A nanobody against a bacterial DUF1292 domain-containing protein

Target sequence: MTNAQITIGGKEVEIVYATAMTSGYGHKKVTVELMYDGNRKSFYATTNCMPAYDAANDLEGQEKYVAFYDLIDSKIEDEVAEWLEAL

Starting nanobody: QVQLVESGGGLVQAGGSLKVSCAASGRTGIIYAMAWFRQAPGKEREFVSGIRISGIAEYADSVKGRFTISRDNTKNTVSLQMDSLKPEDTAVYYCAATRRYRRRTTGPEAYDYWGQGTQVTVSS

Computed backbone of the complex, before any changes:
């Protein structure tokens, strides 16, 4: 399966899936599923940057997955790094 | 191969407005970020504004509140609406794009592709 990839700490990580749902108060909960070396894990955070969310949500396929990851990257980066170190 | 073509530059009076646009063409793939840089004669090229595939935008302090960047990912175009223009905004404005995911995109080193530039001149 060929998915969009990002590099984290020298590791090539695939974005398998990303989605979003309304979380109330003008927020969206964005969830991404990442895969590295056969290991999968989901991460999520909320975003209140609605113009960015709207732009990302208008994309399709791999571009949408990358855009959703980018929306929450700064909020989940420590969690993702801890996950990758534990593998 | 990605080609970037800027348009919309020109001459405008101080206090006026101008919109510059940039279109990416060729084998673009996923363009993670697009940005505008500018260079005045005798000065180094400087970051003006950037916008990521997610729609997150950044602005240099000198243009915050006056410039607005927007991006149409379906056409791989980026625009910069420049309001309240000042003579010190006079420069060649360059479009830049990257096909690599970078967390920091305010430096020119983040960008792989560059346009030839469009002149913006603000008279007093």
């Amino acid at each position: 399966m060929t998915n969009a990839q990002i590099t984290i700490g020298g590791k090539e990580v695939e974005i398998v899936y990303a989605t979003a749902m309304t979380s109330g108060y003008g927020h969206k909960k964005v969830t991404v599923e990442l895969m590295y070396d056969g290991n999968r894990k989901s991460f999520y955070a909320t975003t209140n940057c609605m113009p960015a969310y709207d732009a990302a949500n208008d994309l399709e396929g791999q571009e949408k997955y990358v855009a959703f990851y980018d929306l929450i990257d700064s909020k989940i980066e420590d969690e993702v790094a801890e996950w990758l170190e534990a593998l | 191969q990605v080609q970037l073509v800027e348009s919309g530059g020109g001459l405008v009076q101080a206090g006026g407005s101008l919109k510059v646009s940039c279109a990416a063409s060729g084998r673009t793939g996923i363009i993670y970020a697009m940005a505008w840089f500018r260079q005045a004669p005798g000065k180094e090229r400087e970051f003006v504004s950037g916008i990521r595939i997610s729609g997150i935008a950044e602005y240099a302090d000198s243009v915050k509140g006056r410039f607005t960047i927007s991006r149409d990912n379906t056409k791989n175009t980026v625009s910069l609406q420049m309001d309240s223009l000042k003579p010190e905004d006079t420069a060649v404005y360059y479009c830049a794009a990257t096909r690599r995911y970078r967390r920091r995109t305010t430096g020119p080193e983040a960008y792989d592709y560059w346009g030839q530039g469009t002149q913006v001149t603000v008279s007093s």

The site lay mainly along a target helix, where hydrophobic V66, A67, Y69 and L71 sit among acidic E63, D70, D73 and E77, with L59, Q5 and I6 nearby. On the nanobody, CDR1 reached E63, V66 and Q5, CDR2 covered the stretch from L59 to L71, and CDR3 met I6 and the helix from Y69 to E77. Numbering is sequential along each chain, not an antibody scheme.

All structures and outcomes here were computed, and none was tested experimentally. Each step modified the parent, the best design up to that point.

The first step was S54Y in CDR2, where the serine lay against target A67, D70 and L71 and hydrogen-bonded to D70. The result was a large predicted loss, with no reliable docking. The ring may have been too bulky for the interface as it then stood.

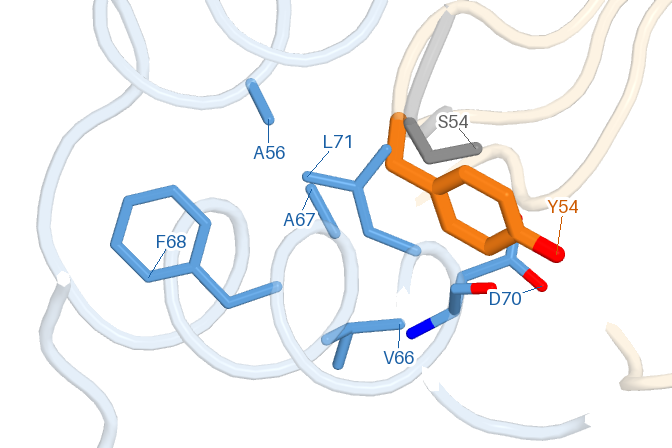
S54Y overlaid on the parent's pose near target A67, D70 and L71, with the old side chain gray, the new one orange and target residues blue. Here and below, any dashes link polar atoms that lie close in one sampled model; the text counts only contacts that most of the models share.

I53M/S54Y/R103L added two substitutions to that tyrosine. Binder I53 had touched target L59, E63 and A67, and R103 had formed salt bridges with D73 and E77. This ranked far lower and had no convincing pose. Losing the charge pairing probably cost something, but S54Y alone had already done comparable damage.

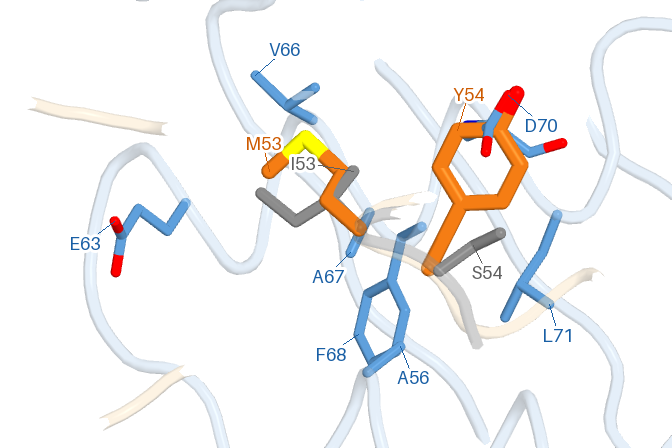
S54Y and I53M overlaid on the parent's pose, near target E63, A67, D70 and L71.

G29R replaced a CDR1 glycine that only grazed target E63. It was predicted to impair binding severely, leaving the placement uncertain. An arginine might have paired with the glutamate, but the loop may need glycine's flexibility or small size.

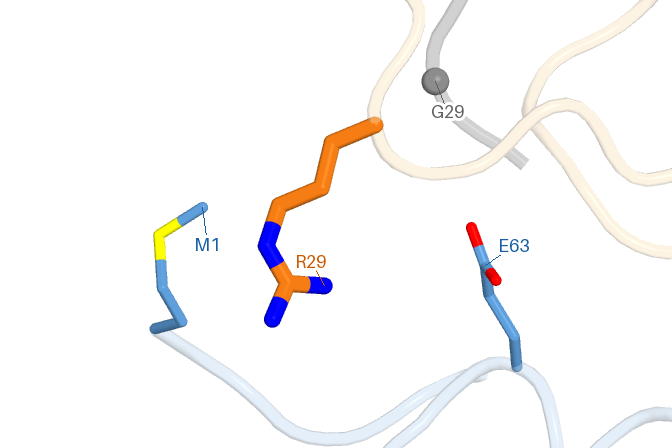
G29R with target M1 and E63.

S54T added a methyl group to the serine that bonded to target D70. It was a poorer predicted binder, without a dependable pose. Keeping a hydroxyl was not enough, perhaps because the branched side chain crowded the helix.

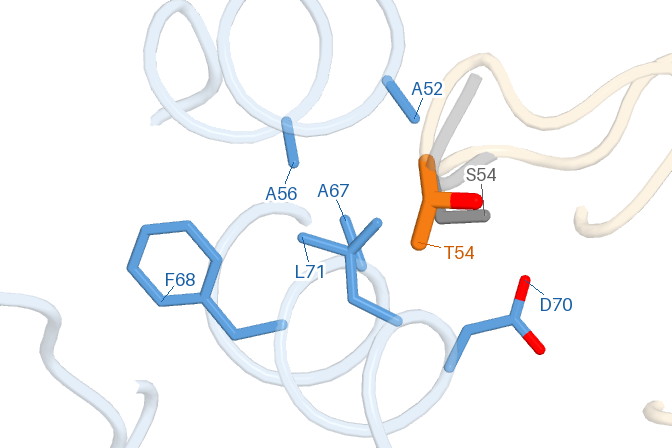
S54T overlaid on the parent's pose, beside target A67, D70 and L71.

G29A/I30L/S54L changed both CDR1 residues next to target E63, along with the same serine. The variant ranked much lower and found no settled position. Leucine's side chain cannot hydrogen-bond to D70, though the CDR1 changes may share the blame.

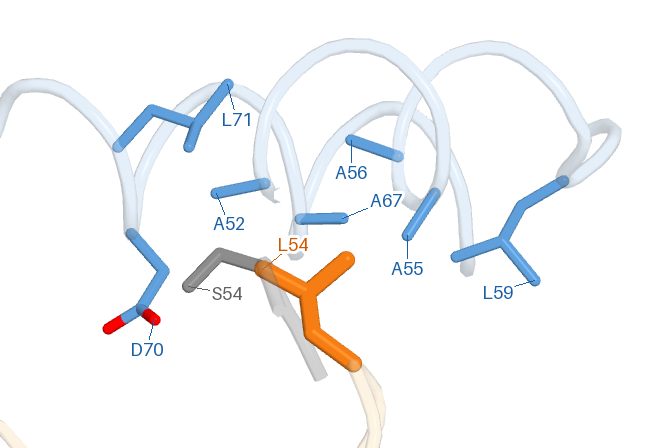
S54L among target A55, A56, L59, A67 and D70.

A57T altered a CDR2 residue with no stable contact to the target. It was predicted to improve binding and became the parent. The threonine made no lasting contact either, so any effect was presumably indirect, perhaps through the shape of the loop.

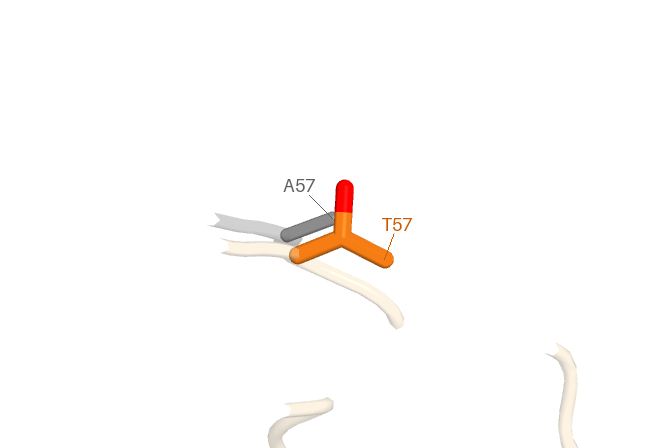
A57T, with no target residue close enough to be drawn.

S54Y/T98L/P108E replaced the serine at target D70 together with two CDR3 residues that had no steady part in the interface. A large predicted loss followed, and the docking was unreliable. Neither T57 nor these CDR3 changes seemed to accommodate the tyrosine.

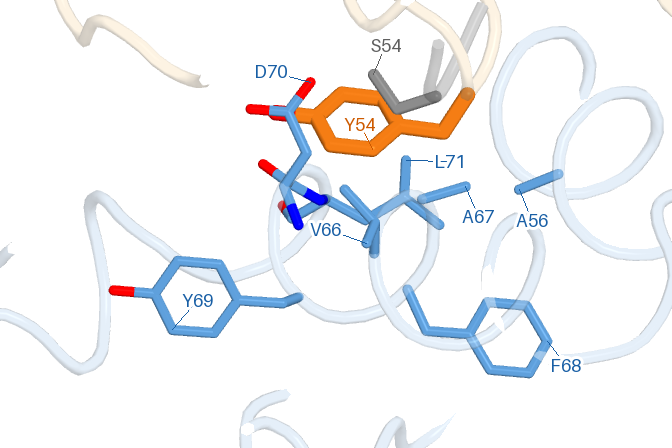
S54Y overlaid on the parent's pose, near target V66, A67, D70 and L71.

Y32G/S54T/Y101L combined the threonine with the removal of two rings. Binder Y32 had rested on target V66, while Y101 had lain against I6, Y69, D70 and D73, hydrogen-bonding to both aspartates. This was a far poorer predicted binder with no clear pose. It probably gave up too much packing and polar bonding at once.

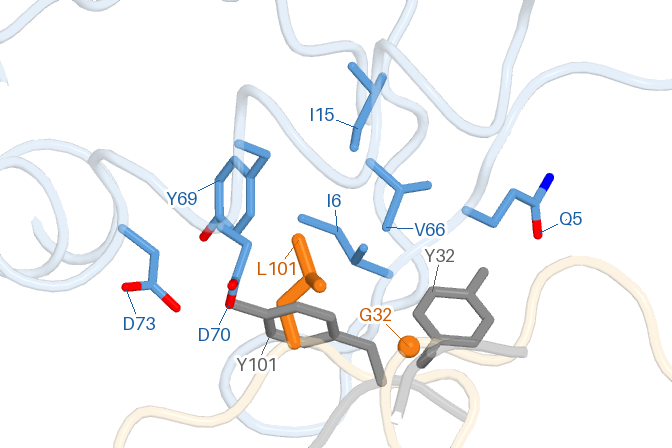
Y101L and Y32G with target I6, V66, Y69, D70 and D73.

S54A removed only the hydroxyl from the serine beside target A67, D70 and L71. It ranked far lower and could not be placed with confidence. Since alanine adds no bulk, the likeliest cause was the missing hydrogen bond to D70.

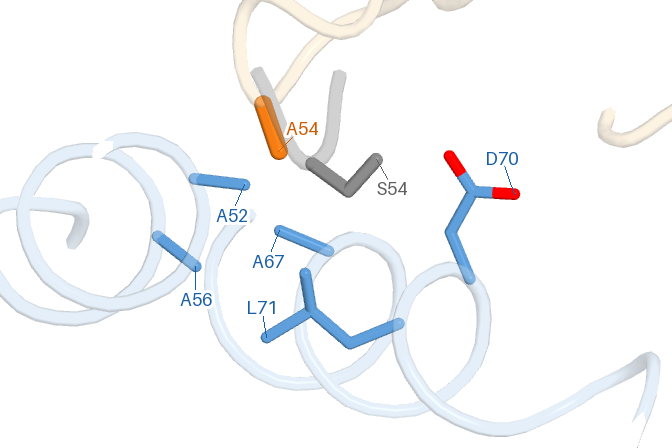
S54A near target A67, D70 and L71.

Y32W/S54Y/R99N enlarged the ring on target V66, replaced the serine at D70 and changed a CDR3 arginine without steady contacts. This was a predicted gain, and all three were carried forward. The pose shifted. Binder Y54 hydrogen-bonded to D70 and touched A67 and L71 as serine had, but also reached a hydrophobic patch of target A52, A55, A56 and L59. W32 spanned V66 and D70, while N99 stayed out of contact.

Elsewhere, binder I56 moved from target L71 to A52, and I53 let go of V66 and A67. Binder Y101 picked up V66, and R103 picked up S74. Given the earlier results with S54Y, the tyrosine probably needed W32, N99 or both to settle into this arrangement.

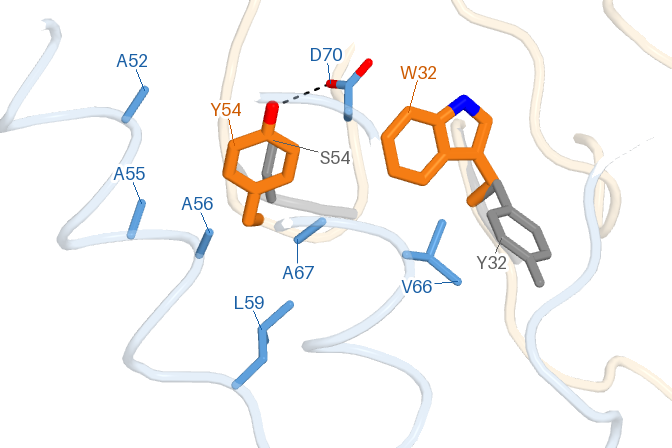
S54Y and Y32W with target A52, A55, A56, L59, V66 and D70, the parent superposed on the variant's pose.

Y54F took the hydroxyl off the ring that covered the target's alanine patch and bonded to D70. It was predicted to impair binding greatly, and no trustworthy pose remained. As with S54A, this suggested that position 54 needs a hydrogen-bonding group.

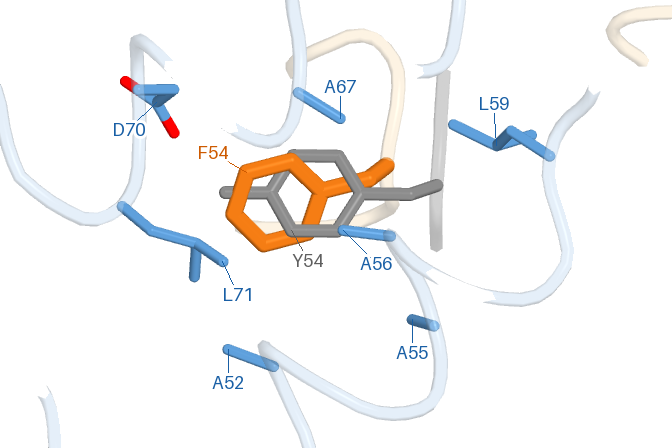
Y54F among target A52, A55, A56, L59 and D70.

G107S/P108E/A110D changed three CDR3 residues, none in steady contact with the target. Predicted binding was essentially unchanged, and the parent was kept. The new residues also stayed clear, which may explain why extra negative charge was tolerated against an acidic site.

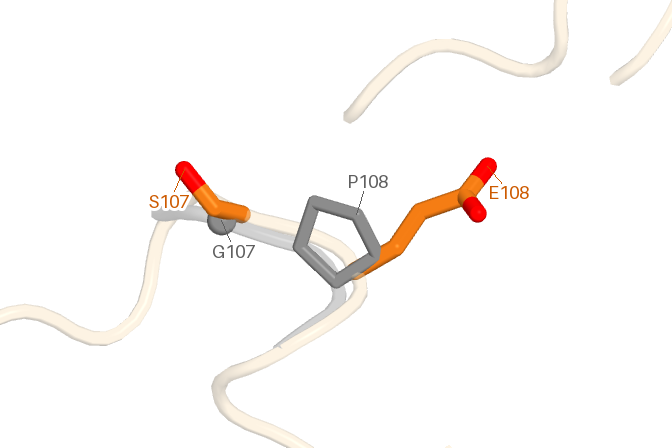
G107S and P108E, with no target residue within drawing range.

Y54H put a smaller polar ring in place of the tyrosine lying between target D70 and the hydrophobic patch. It ranked much lower. Histidine kept the hydrogen bond to D70 and still touched A55, A56 and A67, but lost A52, L59 and L71. Binder R103 also lost its packing against target D73, while I30 gained A4. The hydrogen bond apparently did not suffice in this pose without tyrosine's wider coverage.

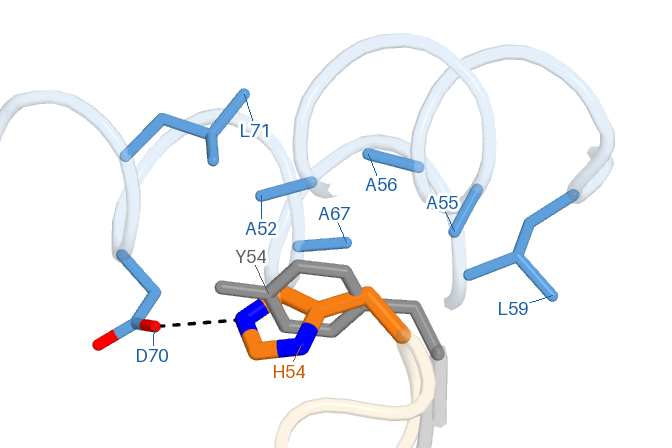
Y54H with target A52, A56, L59, D70 and L71.

Y54W/Y101K/R103I replaced both tyrosines bonded to target D70, and the arginine that touched D73 and S74 and paired with E77. The predicted loss was large, with no credible docking. Tryptophan may have fitted poorly, lysine lacks the ring's broad face and isoleucine cannot form a salt bridge, but these effects could not be separated.

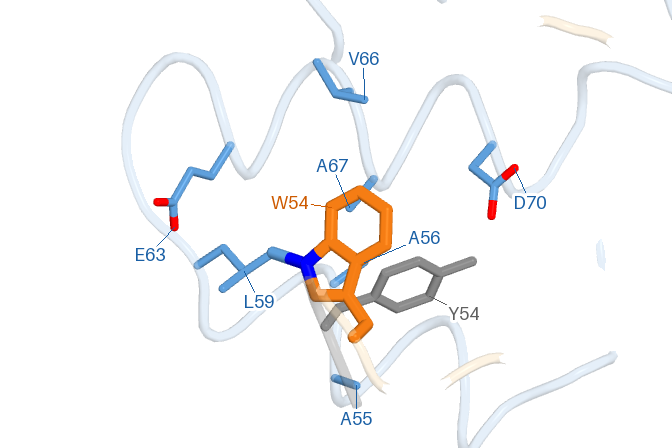
Y54W near target A55, A56, L59, A67 and D70.

G29R/W32Y/Y101F changed the glycine now brushing target T2, the tryptophan over V66 and D70, and the tyrosine bonded to D70 and D73. It was a much poorer predicted binder, and its pose was indeterminate. Each change was suspect: G29R had been costly alone, W32Y undid a possible support for Y54, and Y101F removed a hydroxyl.

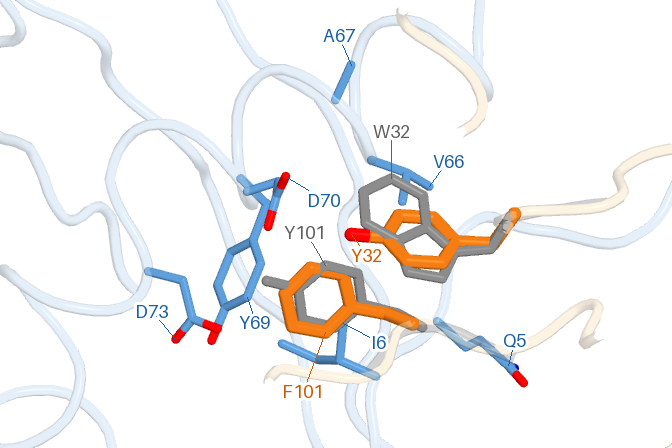
Y101F and W32Y overlaid on the parent's pose, near target I6, V66, D70 and D73.

R52K/T105I/P108E exchanged the CDR2 arginine salt-bridged to target D70 and two CDR3 residues without lasting contacts. It ranked higher and became the parent. Binder K52 kept the packing and salt bridge with D70, and I105 and E108 remained off the interface. The contacts did not explain the gain, and no single substitution could be credited.

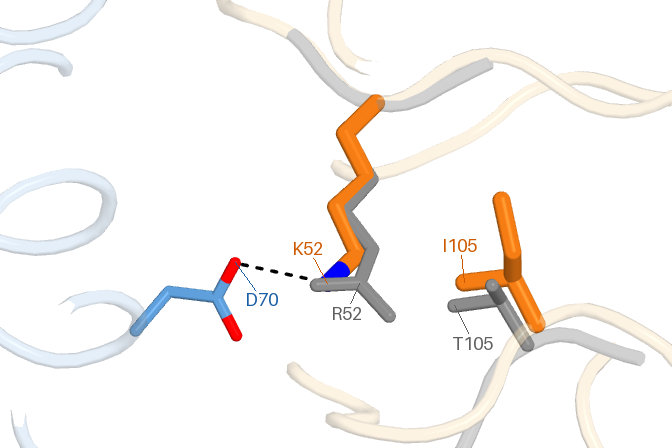
R52K and T105I, with target D70.

That design was the best overall, carrying Y32W/R52K/S54Y/A57T/R99N/T105I/P108E. It was a far better predicted binder than the start, with a confidently modelled interface.

Final nanobody: QVQLVESGGGLVQAGGSLKVSCAASGRTGIIWAMAWFRQAPGKEREFVSGIKIYGITEYADSVKGRFTISRDNTKNTVSLQMDSLKPEDTAVYYCAATNRYRRRITGEEAYDYWGQGTQVTVSS

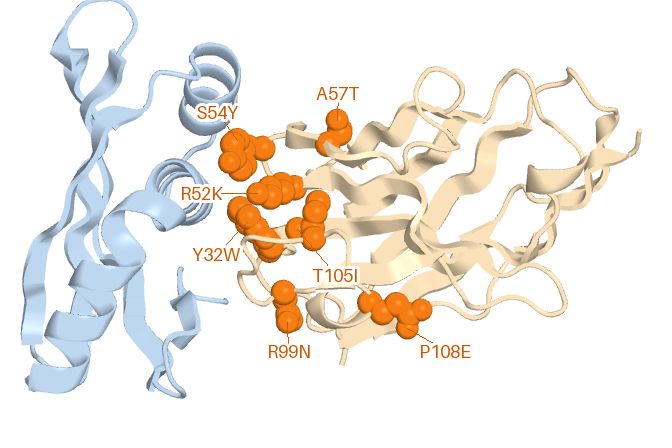
The whole final complex, with the target pale blue, the binder pale orange and side chains that differ from the start as orange spheres.

The predictions favor a binder organized around target D70, with a positive residue at binder position 52 and hydrogen bonds from positions 54 and 101. At 54 they favor tyrosine, which also covers target A52, A55, A56 and L59, but it helped only alongside W32 and N99; otherwise serine did best. Around this core, the best design had a large aromatic at 32 over target V66, tyrosine at 101 between I6 and the helix, and isoleucines at 30 and 53 against E63. Its R103 paired with target D73 and E77, and R100 with E12, although these positions were never tested singly.

The predictions argue against removing the hydrogen-bonding group at binder position 54, substituting threonine or histidine there, or putting arginine at 29. Replacing Y101 or R103 also looks risky, though that evidence came only from combinations. The noncontacting CDR3 positions from 105 to 110 that were varied appear the most forgiving.